Side-chain preferences of a minibinder against a Streptomyces TetR family regulator

The site on this Streptomyces TetR family transcriptional regulator poses a mixed chemical problem. Aromatic and aliphatic side chains lie close to charged ones on a largely helical surface, so a binder has to cover nonpolar groups while accommodating their polar neighbours. All structures and binding outcomes described here are computed, and none is measured.

Target sequence: MNTEHFLAYVDGRQIRWRLALEQCINEAGTDPRARLLAIFDALRSCAASQQGLRSFSFTHAITELAGPQDPVRAMVTTHKETLRQQMLELSEATGTPDPDLLTDQLLLVYEGAIANHAFGNVDNATDKAHTTARQLIAAASPLPLNTFLVDRDPESPLP

Starting minibinder, 89 residues: SEQDKKEAALLYKLYEESRKKIRKMLDSGDYTNEDLADLLDDIFLSFIEKVSKHIKNRELYERKFNKFMADLLKDFGIPDEVANAVFGQ

Predicted structure:
Amino acid sequence: MNTEHFLAYVDGRQIRWRLALEQCINEAGTDPRARLLAIFDALRSCAASQQGLRSFSFTHAITELAGPQDPVRAMVTTHKETLRQQMLELSEATGTPDPDLLTDQLLLVYEGAIANHAFGNVDNATDKAHTTARQLIAAASPLPLNTFLVDRDPESPLP
Amino acid sequence: SEQDKKEAALLYKLYEESRKKIRKMLDSGDYTNEDLADLLDDIFLSFIEKVSKHIKNRELYERKFNKFMADLLKDFGIPDEVANAVFGQ
Repeated sequence: MNTEHFLAYVDGRQIRWRLALEQCINEAGTDPRARLLAIFDALRSCAASQQGLRSFSFTHAITELAGPQDPVRAMVTTHKETLRQQMLELSEATGTPDPDLLTDQLLLVYEGAIANHAFGNVDNATDKAHTTARQLIAAASPLPLNTFLVDRDPESPLP
Repeated sequence: SEQDKKEAALLYKLYEESRKKIRKMLDSGDYTNEDLADLLDDIFLSFIEKVSKHIKNRELYERKFNKFMADLLKDFGIPDEVANAVFGQ
């Protein structure tokens, strides 16, 4: 099978996107919440660009044509797993008690934004995804009592 | 078949549109290798978006993509560094 050029093109598109995500994360500074939200900043910027989210429509179309053992499916799965691991590391840095849940929630929002943008059934899908991500990140914060118990011995409560 | 005729017409139309875009950029004389790589990338994305609606066999699709890409690169003598930029190294 002469898959070398086609697969190289598919792989290269996904690598370039992951590098763009990493750049946006680095530009967000050191705040773990801002770094995690930067993925959704990047998605909004991509949607507003000349090419828009066409690269994601490309990946979806190719994967739909592929059978279960097609190398393009394994490649796309690997890139999705790499993104999940990156989100997990960022989620862990926020101090959330359940970083796996926050990560999977954000992935669902991320993939949902791409899909609904492509179909046009959600107006401003990437803006709404950004809002949803911010709300999920905020809601994942530790409870105030848990924060006090981790690093210090709280004194007597006020009357 | 009627489906084969539709696929051939689509591929021909896409190829001719792509040649016109590349010729226009090359004739302008005001472009960089990055500009040419970006144009080629846009052309390949357009191929995928339009052709995926008509060719449902993944292996046939890949052969058509590879031929389309190779013919364009050859027809315009696209430098290796420009082609490599499109593939992301």

The binder meets the target mainly through its second, third and fourth helices. Every mutation is in the binder, and each variant is built on and compared with the current lead, initially the starting design.

The first variant carries p.Arg58Phe in helix 3, where the arginine lies against target Phe6, Leu65 and Ala66 and forms a salt bridge with target Asp70. If this mutation is made, the current lead is predicted to remain the better binder. The variant cannot be placed reliably on the target. In this setting, a ring may not make up for the lost charge pair.

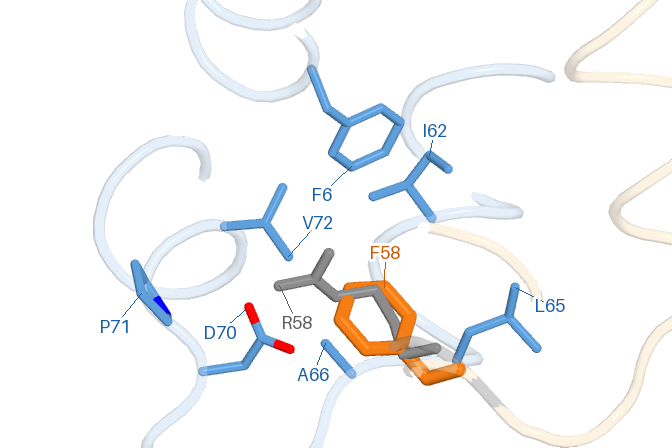
Mutation p.Arg58Phe laid onto the earlier pose near target Phe6, Leu65 and Asp70, with the old side chain gray, the new one orange and target residues blue. Dashes in these pictures mark polar contacts in a single prediction; the text goes by what most predictions agree on, which may be fewer bonds.

Also in helix 3, p.Glu62Leu replaces a glutamate that rests against target Thr3 and Phe6. Once it is introduced, the design becomes a weaker binder in the prediction, and the mutation is dropped. No dependable bound structure emerges, though a polar group may suit this position near the target's amino terminus better than a branched hydrocarbon.

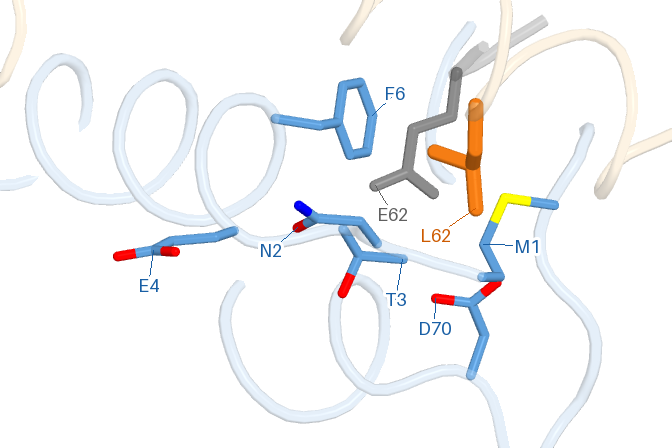
Mutation p.Glu62Leu beside target Thr3, Glu4 and Phe6.

The next variant combines p.Asp41Glu, p.Asp42Ser and p.Glu49Asp in helix 2 with p.Glu62Asp. Binder Asp41 hydrogen bonds to target Tyr9 and Gln51 and pairs with target Arg13, binder Asp42 and Glu49 pair with target Arg54, and binder Glu62 touches target Thr3 and Phe6. In predicted binding, the variant is impaired, and it is set aside. Its placement is uncertain. Removing one carboxylate and altering the reach of others plausibly disturbs the polar network, but no single mutation can be blamed.

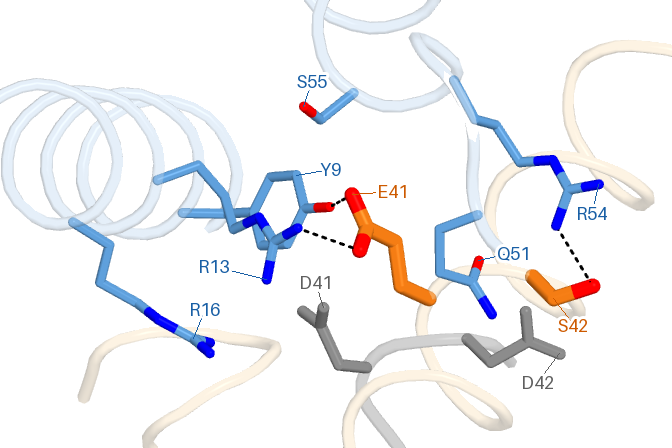
Mutations p.Asp41Glu and p.Asp42Ser with target Tyr9, Arg13, Gln51 and Arg54.

In helix 4, p.Phe87Ser replaces a ring that contacts target Ala8 and Tyr9. Introducing it is expected to lower binding, so Phe87 stays. The modelled complex is unreliable, but a small polar serine probably cannot cover the nonpolar surface that the ring does.

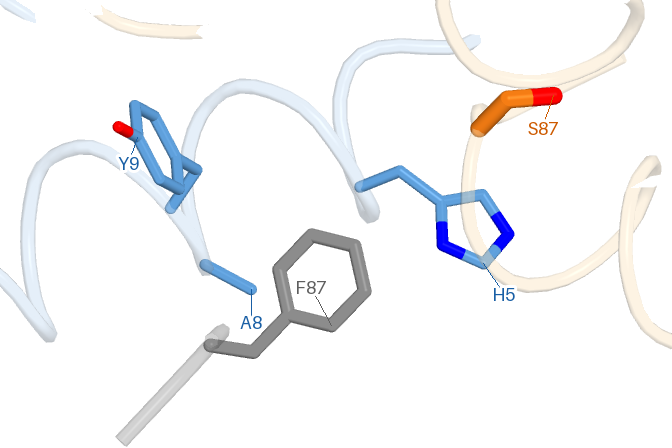
Mutation p.Phe87Ser laid onto the earlier pose near target His5, Ala8 and Tyr9.

In helix 2, p.Phe44Ala replaces another ring that lies against target Tyr9. As a result, predicted affinity is gained, and the variant becomes the current lead. Alanine still reaches target Tyr9. Elsewhere, binder Phe87 exchanges target Ala8 for His5, binder Met69 loses target His5, and binder Arg58 settles against target Asp70. Since a methyl group keeps the contact, the larger ring may have crowded this part of the interface.

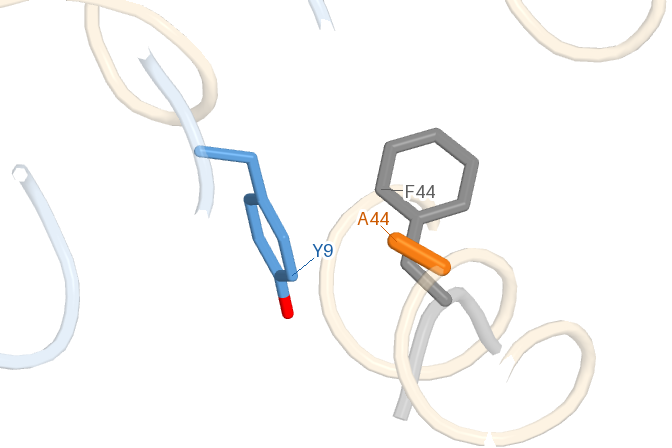
Mutation p.Phe44Ala beside target Tyr9.

On the Ala44 background, p.Arg58Phe replaces an arginine that now leans on target Leu65 and Asp70 and keeps its salt bridge to the latter. If the mutation goes ahead, the current lead is predicted to be the better binder by a wide margin, so it stands. No trustworthy arrangement is found for the variant, and the lost salt bridge again seems to go uncompensated.

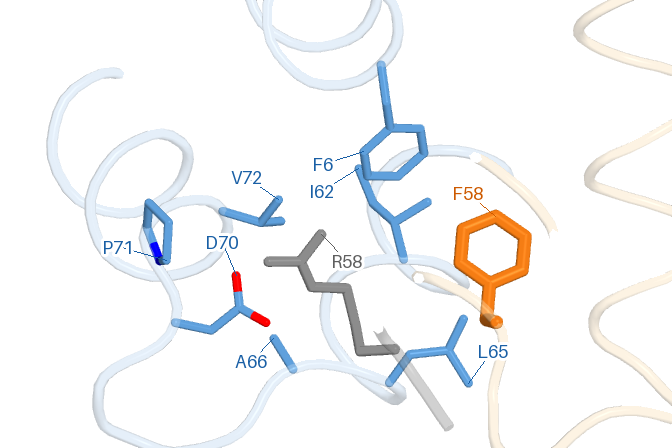
Mutation p.Arg58Phe laid onto the earlier pose near target Ile62, Leu65 and Asp70.

The mutation p.Tyr61Phe removes the hydroxyl from a helix 3 ring that contacts target Phe6 and Leu65 in the current lead. Once it is in place, the design is modelled as a tighter binder and takes over as the current lead. Phenylalanine touches the same residues, so the contacts do not explain the gain. A ring without a hydroxyl may be cheaper to bury among nonpolar neighbours.

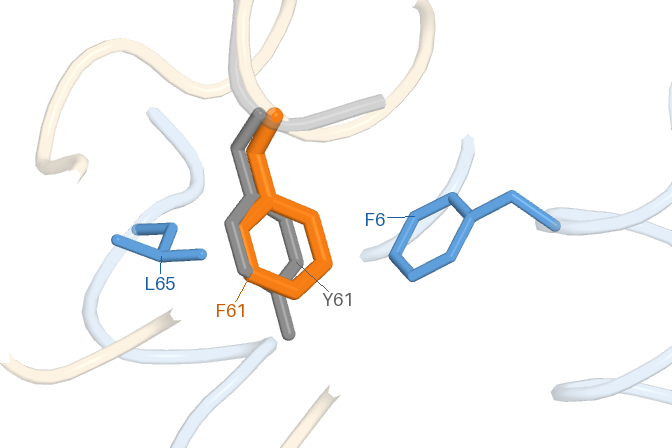
Mutation p.Tyr61Phe with target Phe6 and Leu65.

Another variant joins p.Glu17Lys and p.Met25Ile in helix 1 with p.Ser52Ile in helix 2 and p.Arg58Phe. The helix 1 residues have no persistent target contact, binder Ser52 grazes target Ala61 and Leu65, and binder Arg58 meets target Leu65 and Ala66 while pairing with Asp70. In computed binding, the variant is improved, and all four mutations are carried forward. Binder Ile52 lies against target Ala61, Ile62 and Leu65, and binder Phe58 against target Phe6, Ile62, Leu65, Ala66, Asp70 and Val72. The helix 1 positions stay out of the interface, while binder Glu62 now sits near the like charge of target Asp70. Ile52 and the previously acquired Phe61 may give Phe58 the nonpolar surroundings it lacked before, although no variant separates these contributions.

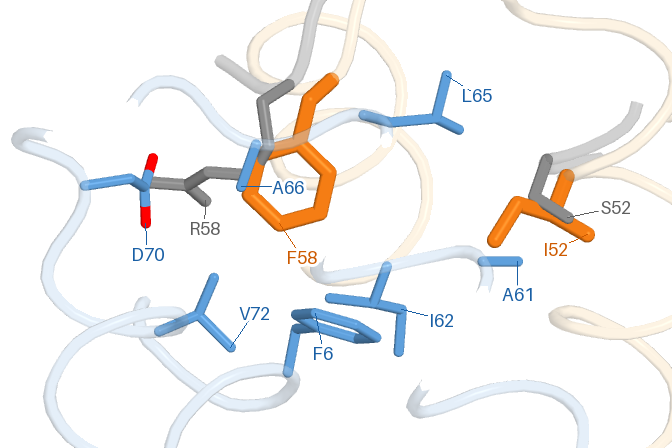
Mutations p.Arg58Phe and p.Ser52Ile with target Phe6, Ala61, Ile62 and Leu65.

The pair p.Asp42Glu and p.Gln89Asp lengthens a helix 2 acid that pairs with target Arg54 and changes the binder's terminal residue, which has no lasting target contact. As a result, affinity is predicted to rise, and this variant becomes the current lead. Binder Glu42 keeps the salt bridge and adds a hydrogen bond to target Gln51, while Asp89 remains unengaged. Binder Ile52 loses target Ala61 and Ile62, and binder Phe58 loses target Asp70. Glutamate's longer reach is a plausible cause of the gain, but neither mutation is tested alone.

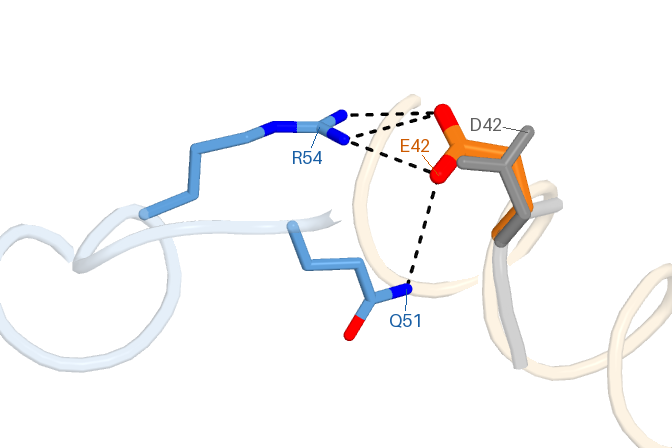
Mutation p.Asp42Glu with target Gln51 and Arg54.

In helix 3, p.Glu62Pro replaces the glutamate that touches target Phe6 and lies near target Asp70. Introducing it lowers predicted binding, and the current lead is retained. Proline still meets target Phe6. Binder Ile52 and Phe58 regain target Ala61 and Val72, respectively, and binder Met69 loses a contact it has with target His5 in the current lead. Proline lacks a backbone amide hydrogen, and the resulting strain on the helix may outweigh any relief of charge repulsion.

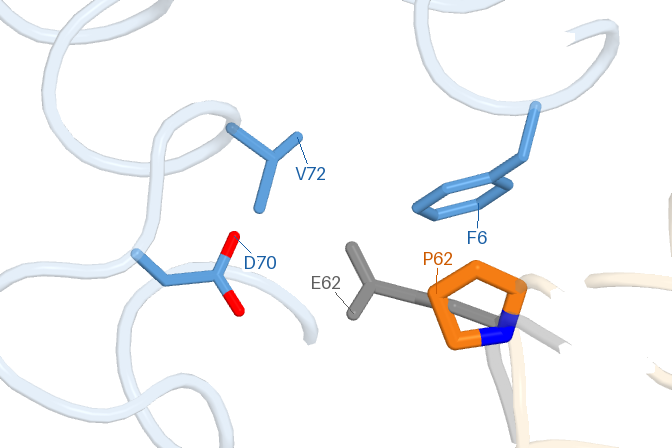
Mutation p.Glu62Pro with target Phe6, Asp70 and Val72.

In helix 2, p.Ala44Pro alters the small residue facing target Tyr9. As a result, much of the predicted affinity is lost, and alanine is kept. The variant has no well-defined bound position. Proline probably distorts the helix that presents binder Asp41, Glu42 and Leu45 to the target.

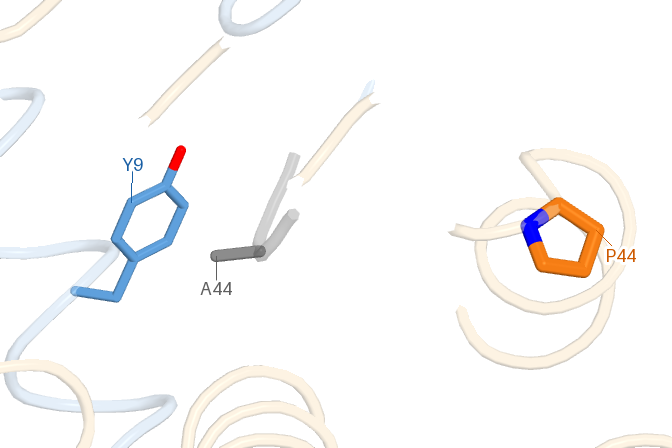
Mutation p.Ala44Pro laid onto the earlier pose beside target Tyr9.

Further along that helix, p.Ser46Val replaces a serine that only brushes target Arg54. If this change is made, the current lead is predicted to be roughly matched, and it stays in place. Valine makes the same glancing contact, which suggests that the position is too peripheral for this exchange to matter.

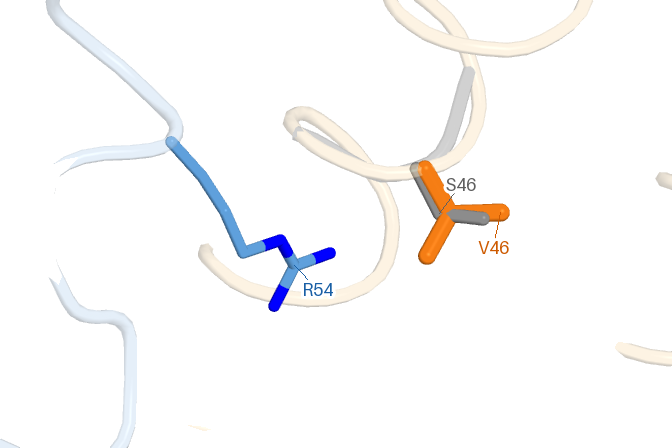
Mutation p.Ser46Val beside target Arg54.

The mutation p.Phe58Met puts a flexible chain in place of the ring lying against target Phe6, Ile62, Leu65 and Ala66. Once it is introduced, the modelled binding is neither clearly tighter nor weaker, and phenylalanine is retained. Methionine loses target Phe6 but keeps the other contacts, so either nonpolar side chain appears able to cover this patch.

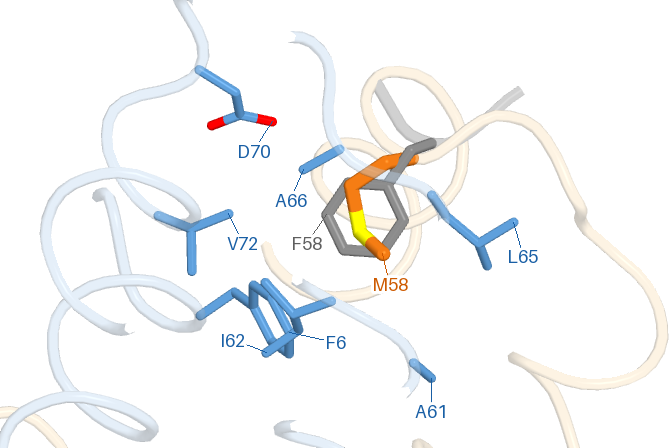
Mutation p.Phe58Met with target Phe6, Ile62, Leu65 and Ala66.

Together, p.Glu59Lys and p.Glu62Arg reverse two charges in helix 3. Binder Glu59 has no regular target partner, while Glu62 touches target Phe6 near Asp70. In predicted binding, the variant is impaired, and neither mutation is kept. Yet binder Arg62 forms salt bridges with target Glu4 and Asp70 and contacts target Phe6 and Leu7. Binder Ile52 regains target Ala61 and Ile62, binder Phe58 regains target Asp70, and Lys59 stays unengaged. These contacts do not explain the loss, and they show that a richer-looking interface need not rank higher.

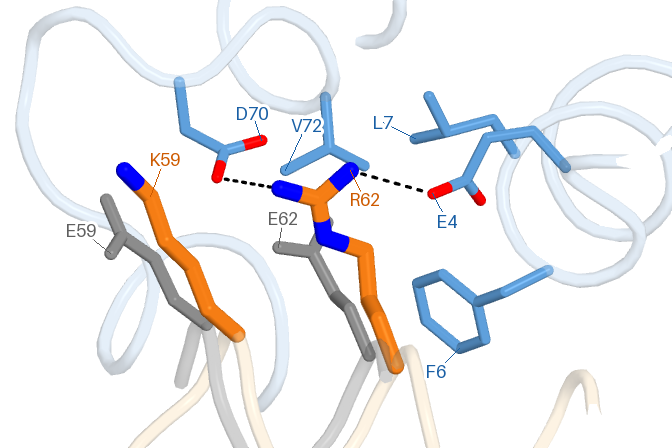
Mutations p.Glu62Arg and p.Glu59Lys with target Glu4, Phe6, Leu7 and Asp70.

A further variant combines p.Glu42Gln and p.Ala44Gly in helix 2 with p.Phe65Asp and p.Asn66Gly in helix 3. Binder Glu42 engages target Gln51 and Arg54, Ala44 meets target Tyr9, and Phe65 lies against target His5, Phe6 and Tyr9. Binder Asn66 touches target Glu4 and hydrogen bonds to the backbone of target His5 and Phe6. Introducing the set is expected to lower binding sharply, so the current lead stands. No credible complex is obtained. A neutralized acid, a charge placed among aromatic rings and helix-loosening glycines could all contribute, and their effects cannot be separated.

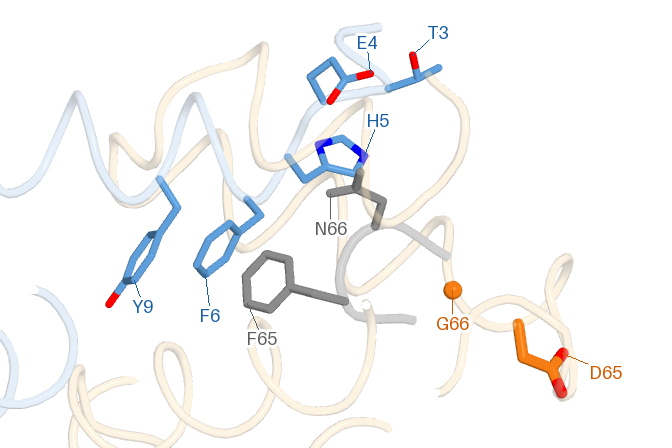
Mutations p.Asn66Gly and p.Phe65Asp laid onto the earlier pose near target Glu4, His5, Phe6 and Tyr9.

The best design overall carries p.Glu17Lys, p.Met25Ile, p.Asp42Glu, p.Phe44Ala, p.Ser52Ile, p.Arg58Phe, p.Tyr61Phe and p.Gln89Asp. It ranks far above the start in predicted binding, and its interface is modelled with confidence.

Final sequence: SEQDKKEAALLYKLYEKSRKKIRKILDSGDYTNEDLADLLDEIALSFIEKVIKHIKNFELFERKFNKFMADLLKDFGIPDEVANAVFGD

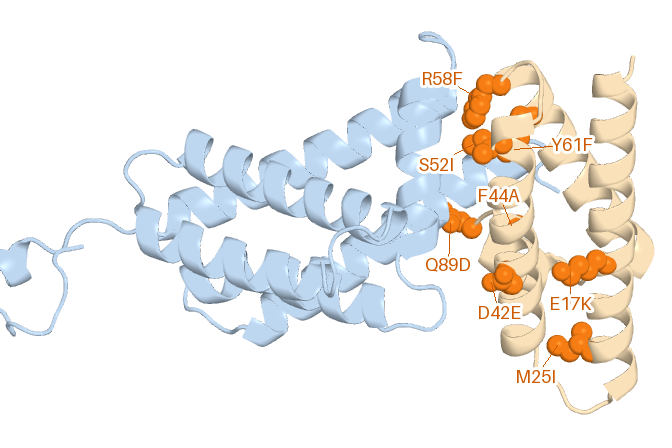
The whole final complex, with the target pale blue, the binder pale orange and side chains that differ from the start as orange spheres.

The predictions favor a binder that surrounds target Phe6 and Tyr9 with nonpolar side chains: phenylalanines at binder positions 61, 65 and 87, supported by Ile48 and Val86, with a small alanine at 44. Binder Leu45 and Ile48 cover the target's own Phe58, and binder Asn66 hydrogen bonds to the backbone near the target's amino terminus. Acids are favored at binder positions 41, 42 and 49, with aspartate at 41 facing target Arg13 and Arg16 and glutamates at the other two facing target Arg54.

At binder position 58, phenylalanine or methionine suits the patch around target Ile62, Leu65 and Ala66 in designs that also carry Ile52 and Phe61, whereas arginine is favored over phenylalanine in those with neither. Position 46 accepts serine or valine. Glutamate remains preferred at 62 despite the nearby target Asp70, although aspartate and arginine are tested there only alongside other mutations. The predictions argue against proline in the contact helices, a bulky ring at 44, a small polar residue at 87, and combined changes that disturb the acidic face of helix 2 or strip the contacts of binder Phe65 and Asn66.